The target is the putative membrane protein YlbC from Zancudomyces culisetae, possibly just one domain of it.

Target sequence: MTLTTTSTVLQTRTVTTTSGGNGNSSSSSSSSSSSSSSSSSSTTNTGSTLPTLANPEKDPYTLNFAQAILNLMNNLRATKGLAPMVIDGNLIKVGYAQSTYQSSIGQMTHSNSNYPGLFERFAASGVTYCSGIAENVAWGTSDPTAVFNLWKNSPPHLASMMGNYSKMGVAIYNKYSSQAFCR

Starting minibinder: EFEQRVELPDDFDDDDDDDGDVVYNGLRASISVYRFEGGRWKKYRARYTVEEDEDGNKSANVRFTPV

Predicted starting complex, target first:
Amino acid sequence: MTLTTTSTVLQTRTVTTTSGGNGNSSSSSSSSSSSSSSSSSSTTNTGSTLPTLANPEKDPYTLNFAQAILNLMNNLRATKGLAPMVIDGNLIKVGYAQSTYQSSIGQMTHSNSNYPGLFERFAASGVTYCSGIAENVAWGTSDPTAVFNLWKNSPPHLASMMGNYSKMGVAIYNKYSSQAFCR
Amino acid sequence: EFEQRVELPDDFDDDDDDDGDVVYNGLRASISVYRFEGGRWKKYRARYTVEEDEDGNKSANVRFTPV
């Protein structure tokens, strides 16, 4: 019996691509984006601060992580009558580059000092063919099921995974992960 | 702007969202969305409201507005 009436919870949380990261301040992060260095290095020794894999989209661990998240996401999409997404290797490159960047600065963020914005960063990994892009980032675990459940339990992140995108890529590095979408 | 409705998991709980990042079981997440509209890329921010129907099923209406 008893009707449960609609409850509305207004969240004013804003998701942005800059200075709003886990840092202290949301002030402008001008400049030193000049960390310049950036070039993917030919050395792959310790790789702790910059990408060490030349081809993350072919790396078995990265592919296993991405496939696990894709399977979970596509299973959920199927229950809602939504078409499955497919993995895009360029989007895996996007996710890997951002995961290593986040690790290098110790912060979960959509910002990257090497690029002026999300679009330019996607394009740098060859993703130039989309009319819409989105990115979910996470920190704290390397377990793909736990990462997926984190995003599933967040309405904006779930909206991206259930959204009208056809391609996905995701990667993880040092418990930082980044999932990229293209439509 | 656009809206997207999503059905929420049965164990949905949003009481850990105080500092701009989403927190779930001690893990943290953030989102960014861009769409190409009118010849240019626009960044969006997300806000949502949660609704519960008579059977206890929860959904969210996620509203994306340009920044």

All structures here are computed, and the effect of each change is read from a prediction, not from an experiment.

The first mutant changes the binder's Ser30 to Glu and Lys43 to Glu. Ser30 pairs its backbone with the target's Val137 and hydrogen-bonds through its side chain to the target's His110, while Lys43 only grazes the target. Predicted affinity is lower, so the starting design remains the template, the best design so far. Glu30 keeps the backbone bonds and reaches the target's Leu10 and Met108, but loses the side-chain bond, which may account for the drop.

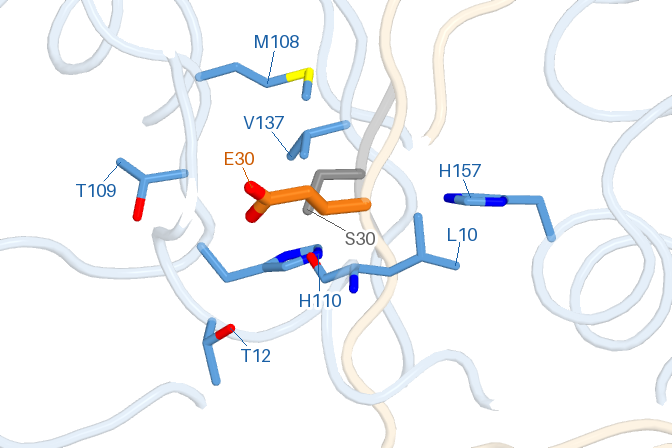
Ser30 to Glu near the target's His110 and Val137, with the old side chain gray, the new one orange and target residues blue. Each close-up shows one of several predicted models, with close polar atoms joined by dashes; the description keeps to bonds found in a majority of the models.

Next come Gln4 to Phe, Ile31 to Gln, Ser32 to Pro and Arg45 to Lys. On the target, Gln4 bonds to Ala159, Ile31 rests on Pro156 and His157, and Ser32 pairs with Glu135; Arg45 has no regular partner. The mutant comes out far behind in the prediction, with no reliable placement. Proline lacks the amide hydrogen used in strand pairing, making Pro32 one suspect.

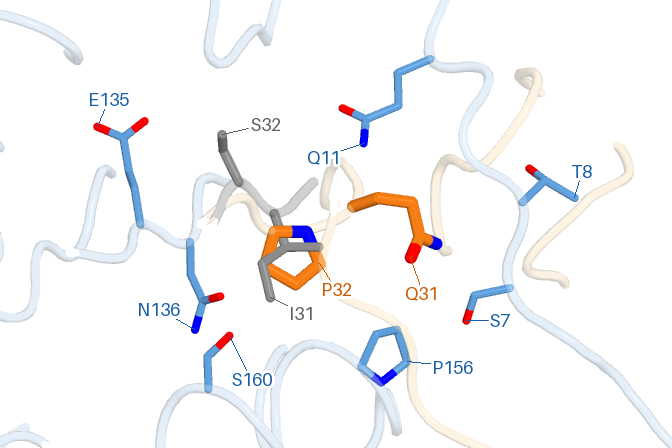
Ile31 to Gln and Ser32 to Pro, with the target's Glu135, Asn136 and Pro156.

Another mutant combines Phe12 to Trp with Ser32 to Ala. Phe12 lies in a loop against the target's Asn153 and Pro155, and Ser32 touches its His110. The predicted effect is positive, and this becomes the template. Trp12 keeps both contacts and adds a hydrogen bond to the Asn153 backbone, which a phenyl ring cannot make. Ala32 preserves the serine's contacts, suggesting that the hydroxyl is dispensable.

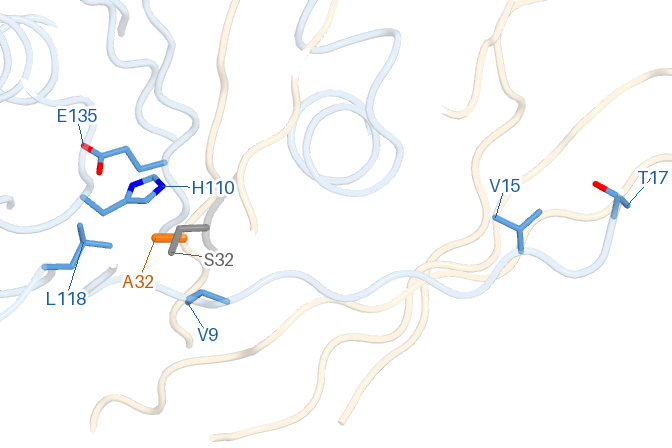
Ser32 to Ala beside the target's His110 and Glu135.

Ile31 to Thr is paired with Phe64 to Tyr. Ile31 sits in the binder's main contact strand, and Phe64 leans on the target's Ala159. Predicted affinity falls below the template's, and neither change is kept. Thr31 gains hydrogen bonds to the target's Asn136 and Glu135 backbone, while Tyr64 makes only glancing contact. The weaker packing might outweigh the new bonds, but the pose also shifts.

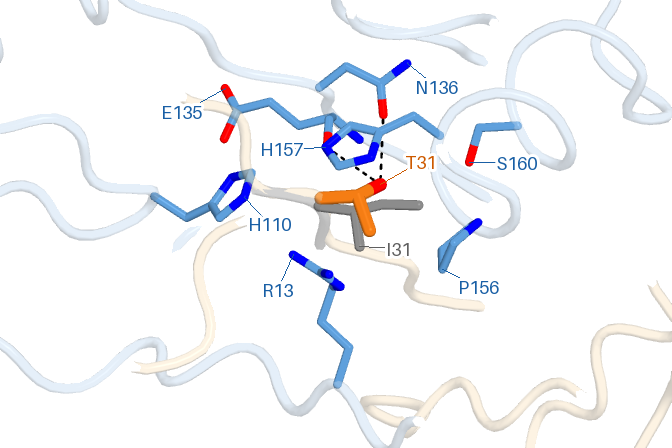
Ile31 to Thr among the target's Glu135, Asn136, Pro156 and His157.

The following mutant carries Gln4 to Phe, Gly26 to Ala, Ile31 to Gln and Ala32 to Arg. Gln4 bonds to the target's backbone at Ala159 and Met162, Gly26 is free, and residues 31 and 32 lie along its His110. The predicted effect is strongly negative, and no dependable complex emerges. Arg32 may crowd the paired strands, though Phe4 and Gln31, shared with the earlier unplaced mutant, could equally be responsible.

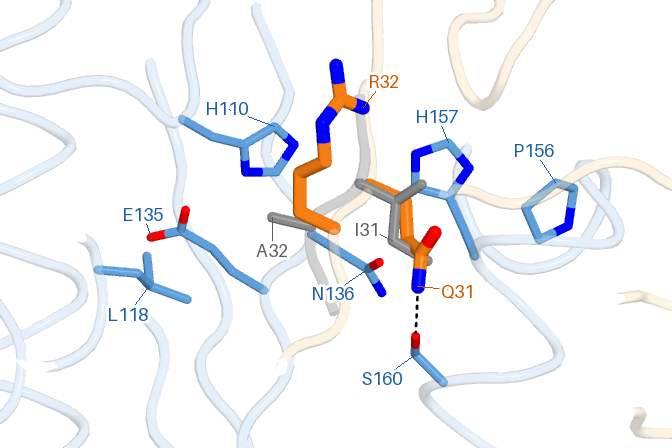
Ile31 to Gln and Ala32 to Arg, with the target's His110, Glu135 and His157.

Ile31 to Thr is now tried with Arg35 to Leu. Ile31 still rests on the target's Pro156 and His157, and Arg35 bonds to its Tyr165 and lies against its like-charged Arg183. This pair comes out behind in the prediction. Thr31 makes the same new bonds, but Leu35 loses Tyr165 and hardly reaches the surface, so a long polar side chain may suit this spot despite the repulsion.

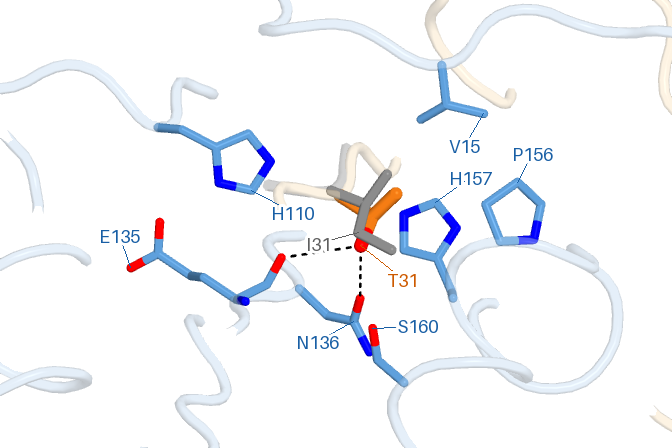
Ile31 to Thr, with the target's His110, Asn136 and His157.

Ile31 to Thr then joins three loop changes: Asp10 to Glu, Asp15 to Gln and Asp17 to Gly. Of these aspartates, only Asp17 even brushes the target, at Arg13. Predicted affinity is higher, and all four changes enter the template. Gln15 bonds to the target's Asn153 backbone, Thr31 again bonds to Glu135 and Asn136, and Glu10 and Gly17 make no lasting contact. Since Thr31 also appears in two mutants predicted to be weaker, the loop changes probably contribute.

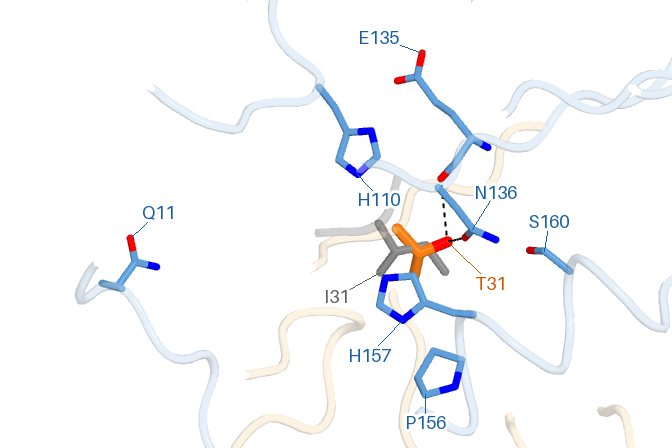
Ile31 to Thr facing the target's Glu135, Asn136 and Ser160.

The next changes are Glu7 to Pro, Asp14 to Ala, Arg35 to Lys and Glu52 to Asp. Glu7 forms a salt bridge with the target's Lys80, Arg35 sits near its Arg183, and the other two are free. The predicted effect is negative, and the template stands. Pro7 still touches Lys80 but cannot pair with its charge, a plausible cost, while Lys35 leaves the repulsion in place.

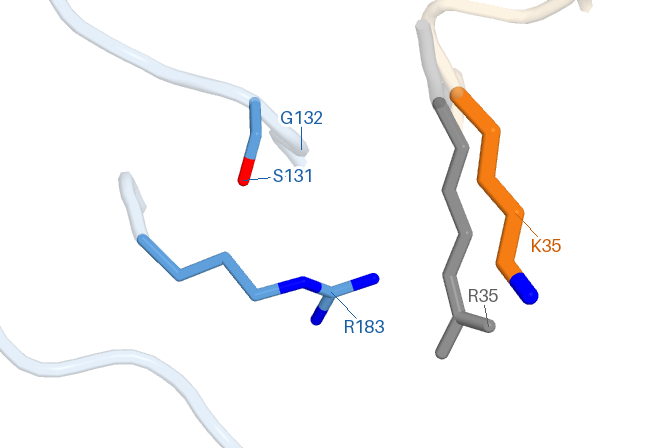
Arg35 to Lys near the target's Ser131, Gly132 and Arg183.

Gly20 to Asp is combined with Phe64 to Tyr. Gly20 skims the target's Pro156 and His157, and Phe64 rests on its Ala159. The mutant comes out far ahead in the prediction and becomes the template. Both new side chains touch only lightly. Elsewhere, the binder's Asp13 gains a backbone bond to the target's Asn153 and Val62 reaches Pro156, while Ala32 loses its bond to His110. Asp20 may settle the loop, but the contacts do not explain so large a gain.

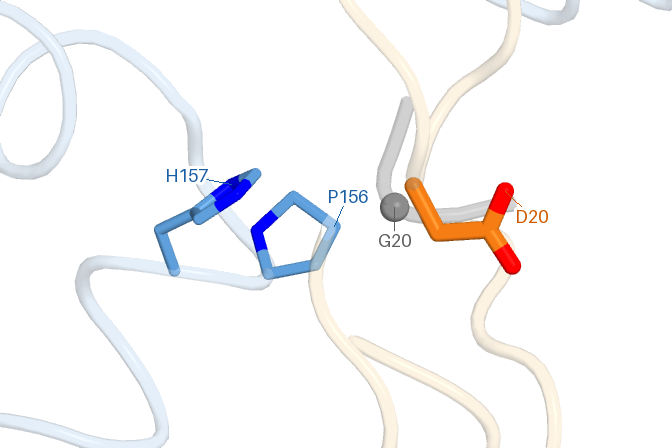
Gly20 to Asp beside the target's Pro156 and His157.

A further mutant has Asp14 to Pro and Ala29 to Arg. Asp14 has no steady partner, whereas Ala29 nestles against the target's Leu150 and His157. Predicted affinity is far lower, and the binder cannot be placed with confidence. Arginine is probably too large for the alanine's space, although Pro14 could also distort the loop.

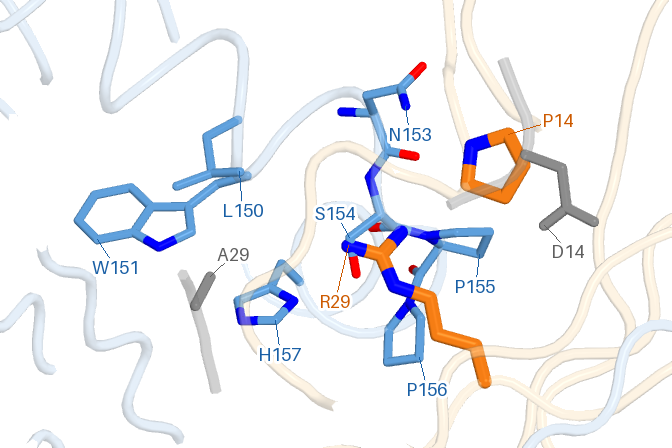
Ala29 to Arg and Asp14 to Pro, overlaid on the template's pose near the target's Leu150 and His157.

Arg28 to Phe comes with Tyr48 to Trp. Arg28 pairs with the target's Trp139 and touches its Met108 and like-charged Arg13; Tyr48 covers its Pro155 and Pro156. The prediction puts this mutant far behind. Phe28 removes the repulsion and packs against Trp139, and Trp48 keeps both prolines. However, the pose shifts and the binder's Gln15, Trp41 and Ala46 each lose a contact, so the bulkier rings may unseat it.

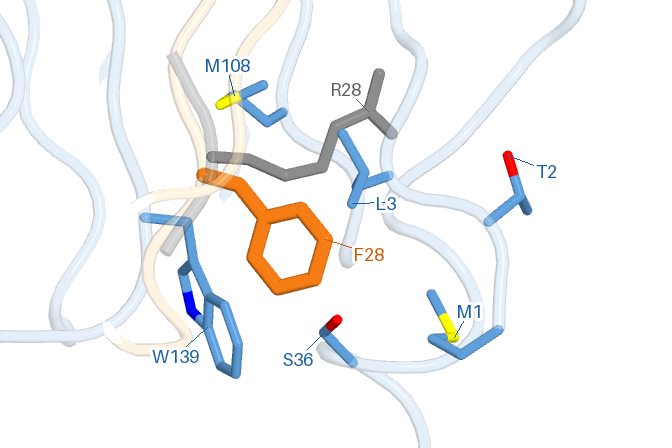
Arg28 to Phe near the target's Met1, Met108 and Trp139, with the template overlaid on the new pose.

Two aspartates are introduced next, Val22 to Asp and Thr49 to Asp. Val22 lightly touches the target's Ser154 and His157, and Thr49 has no stable contact. The predicted effect is large and negative. Neither gains a partner, and the binder's Asp13, Gln15 and Trp41 lose contacts. Both positions lie in strands, which valine and threonine favor and aspartate does not, so the binder's own sheet may suffer.

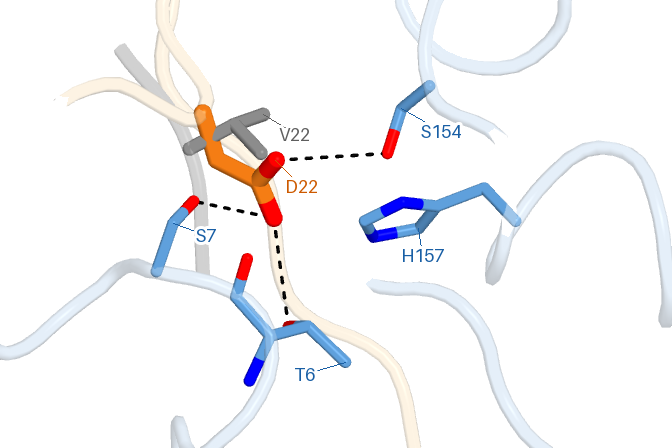
Val22 to Asp beside the target's Ser154 and His157.

Tyr24 to Leu accompanies Leu27 to Phe. Both original residues lie on the target's Leu150, and Leu27 also meets Gly140 and Thr141. Predicted affinity drops sharply. The new side chains keep the same partners, yet Asp13, Gln15 and Trp41 again lose contacts. The shape of this hydrophobic patch may matter, though the local contacts give no clear cause.

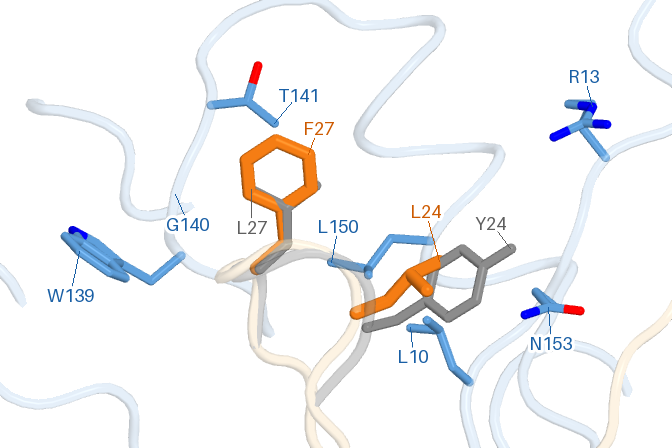
Leu27 to Phe and Tyr24 to Leu around the target's Gly140, Thr141 and Leu150.

Another mutant brings Pro9 to Phe, Gln15 to Glu, Asn25 to Ser and Ala29 to Ile. On the target, Pro9 touches Lys152, Gln15 touches Asn153 and Ser154, and Ala29 faces Leu150 and His157; Asn25 is free. It comes out far behind in the prediction, without a trustworthy pose. A branched residue may not fit at position 29, but the loop changes cannot be excluded.

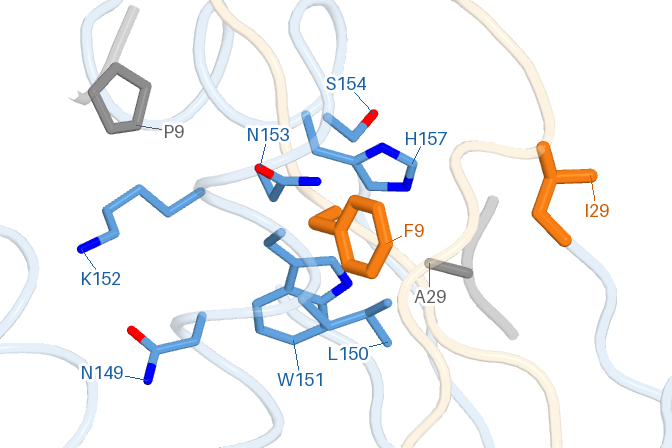
Ala29 to Ile and Pro9 to Phe, overlaid on the template's pose near the target's Leu150, Lys152 and His157.

Gln15 to Ser is tested with Ala29 to Leu, altering the same contacts with the target's Asn153 and Ser154, and its Leu150 and His157. The predicted effect is strongly negative. Ser15 no longer holds the target. Leu29 retains the alanine's partners, but the binder shifts and loses contacts at Asp13, Trp41 and Ala46, as if wedged away.

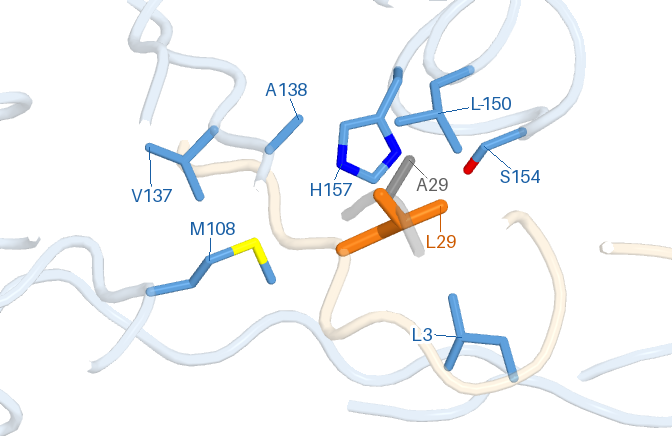
Ala29 to Leu among the target's Ala138, Leu150 and His157.

Arg28 to Lys is paired with Ala29 to Met. Arg28 touches the target's Arg13 and Met108, next to Ala29 on Leu150 and His157. Predicted affinity is much lower. Lys28 leaves Arg13, and Met29 additionally reaches Ala138, Trp151 and Ser154, but the binder's Asp13, Gln15 and Trp41 lose contacts. Every larger residue tried at position 29 accompanies a large predicted loss, which suggests tight space, although none is tested alone.

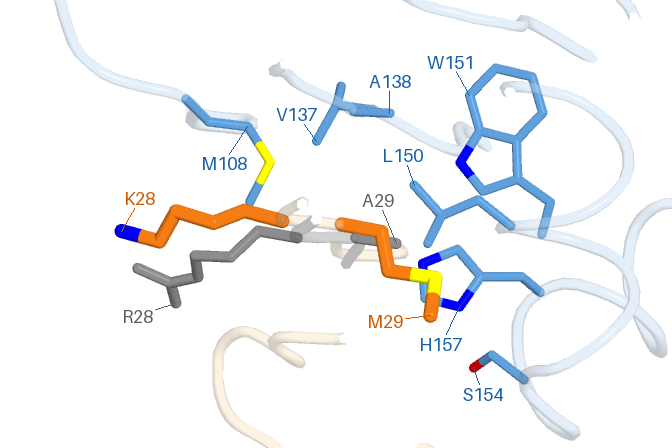
Arg28 to Lys and Ala29 to Met, with the target's Met108, Leu150, Trp151 and His157.

The best design is the template established by Gly20 to Asp and Phe64 to Tyr, which also carries Glu10, Trp12, Gln15, Gly17, Thr31 and Ala32. Its modelled interface is confident, and its predicted affinity is far above the starting design's.

Final sequence: EFEQRVELPEDWDDQDGDDDDVVYNGLRASTAVYRFEGGRWKKYRARYTVEEDEDGNKSANVRYTPV

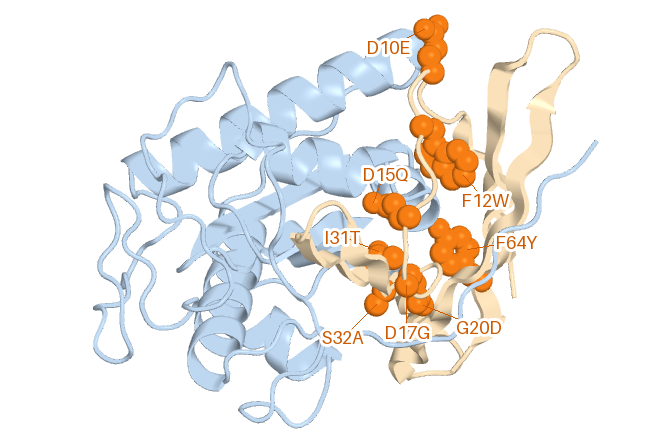
The final complex, with the target pale blue, the binder pale orange and side chains that differ from the start as orange spheres.

The predictions favor a binder whose residues 28 to 36 form a strand paired with the target's Ser131 to Trp139. That strand appears to suit alanine at 29, serine at 30 for His110, a small residue at 32 and, with the accompanying loop changes, threonine at 31 for Glu135 and Asn136. Around it, the binder's Tyr24 and Leu27 cover the target's Leu150, Tyr34 and Trp41 cover Leu118 and Ile133, and Tyr48 and Val62 cover Pro155 and Pro156. The best design also holds the target's Asn153 with Trp12, Asp13 and Gln15, answers Lys80 with Glu7, and has Asp20 and Tyr64, favored as a pair. Since changes are only tested in combination, the warnings are inferences: avoid bulk at 29, proline or arginine at 32, aspartates at 22 and 49, and reshaped hydrophobic contacts that gain locally while loosening the rest of the interface.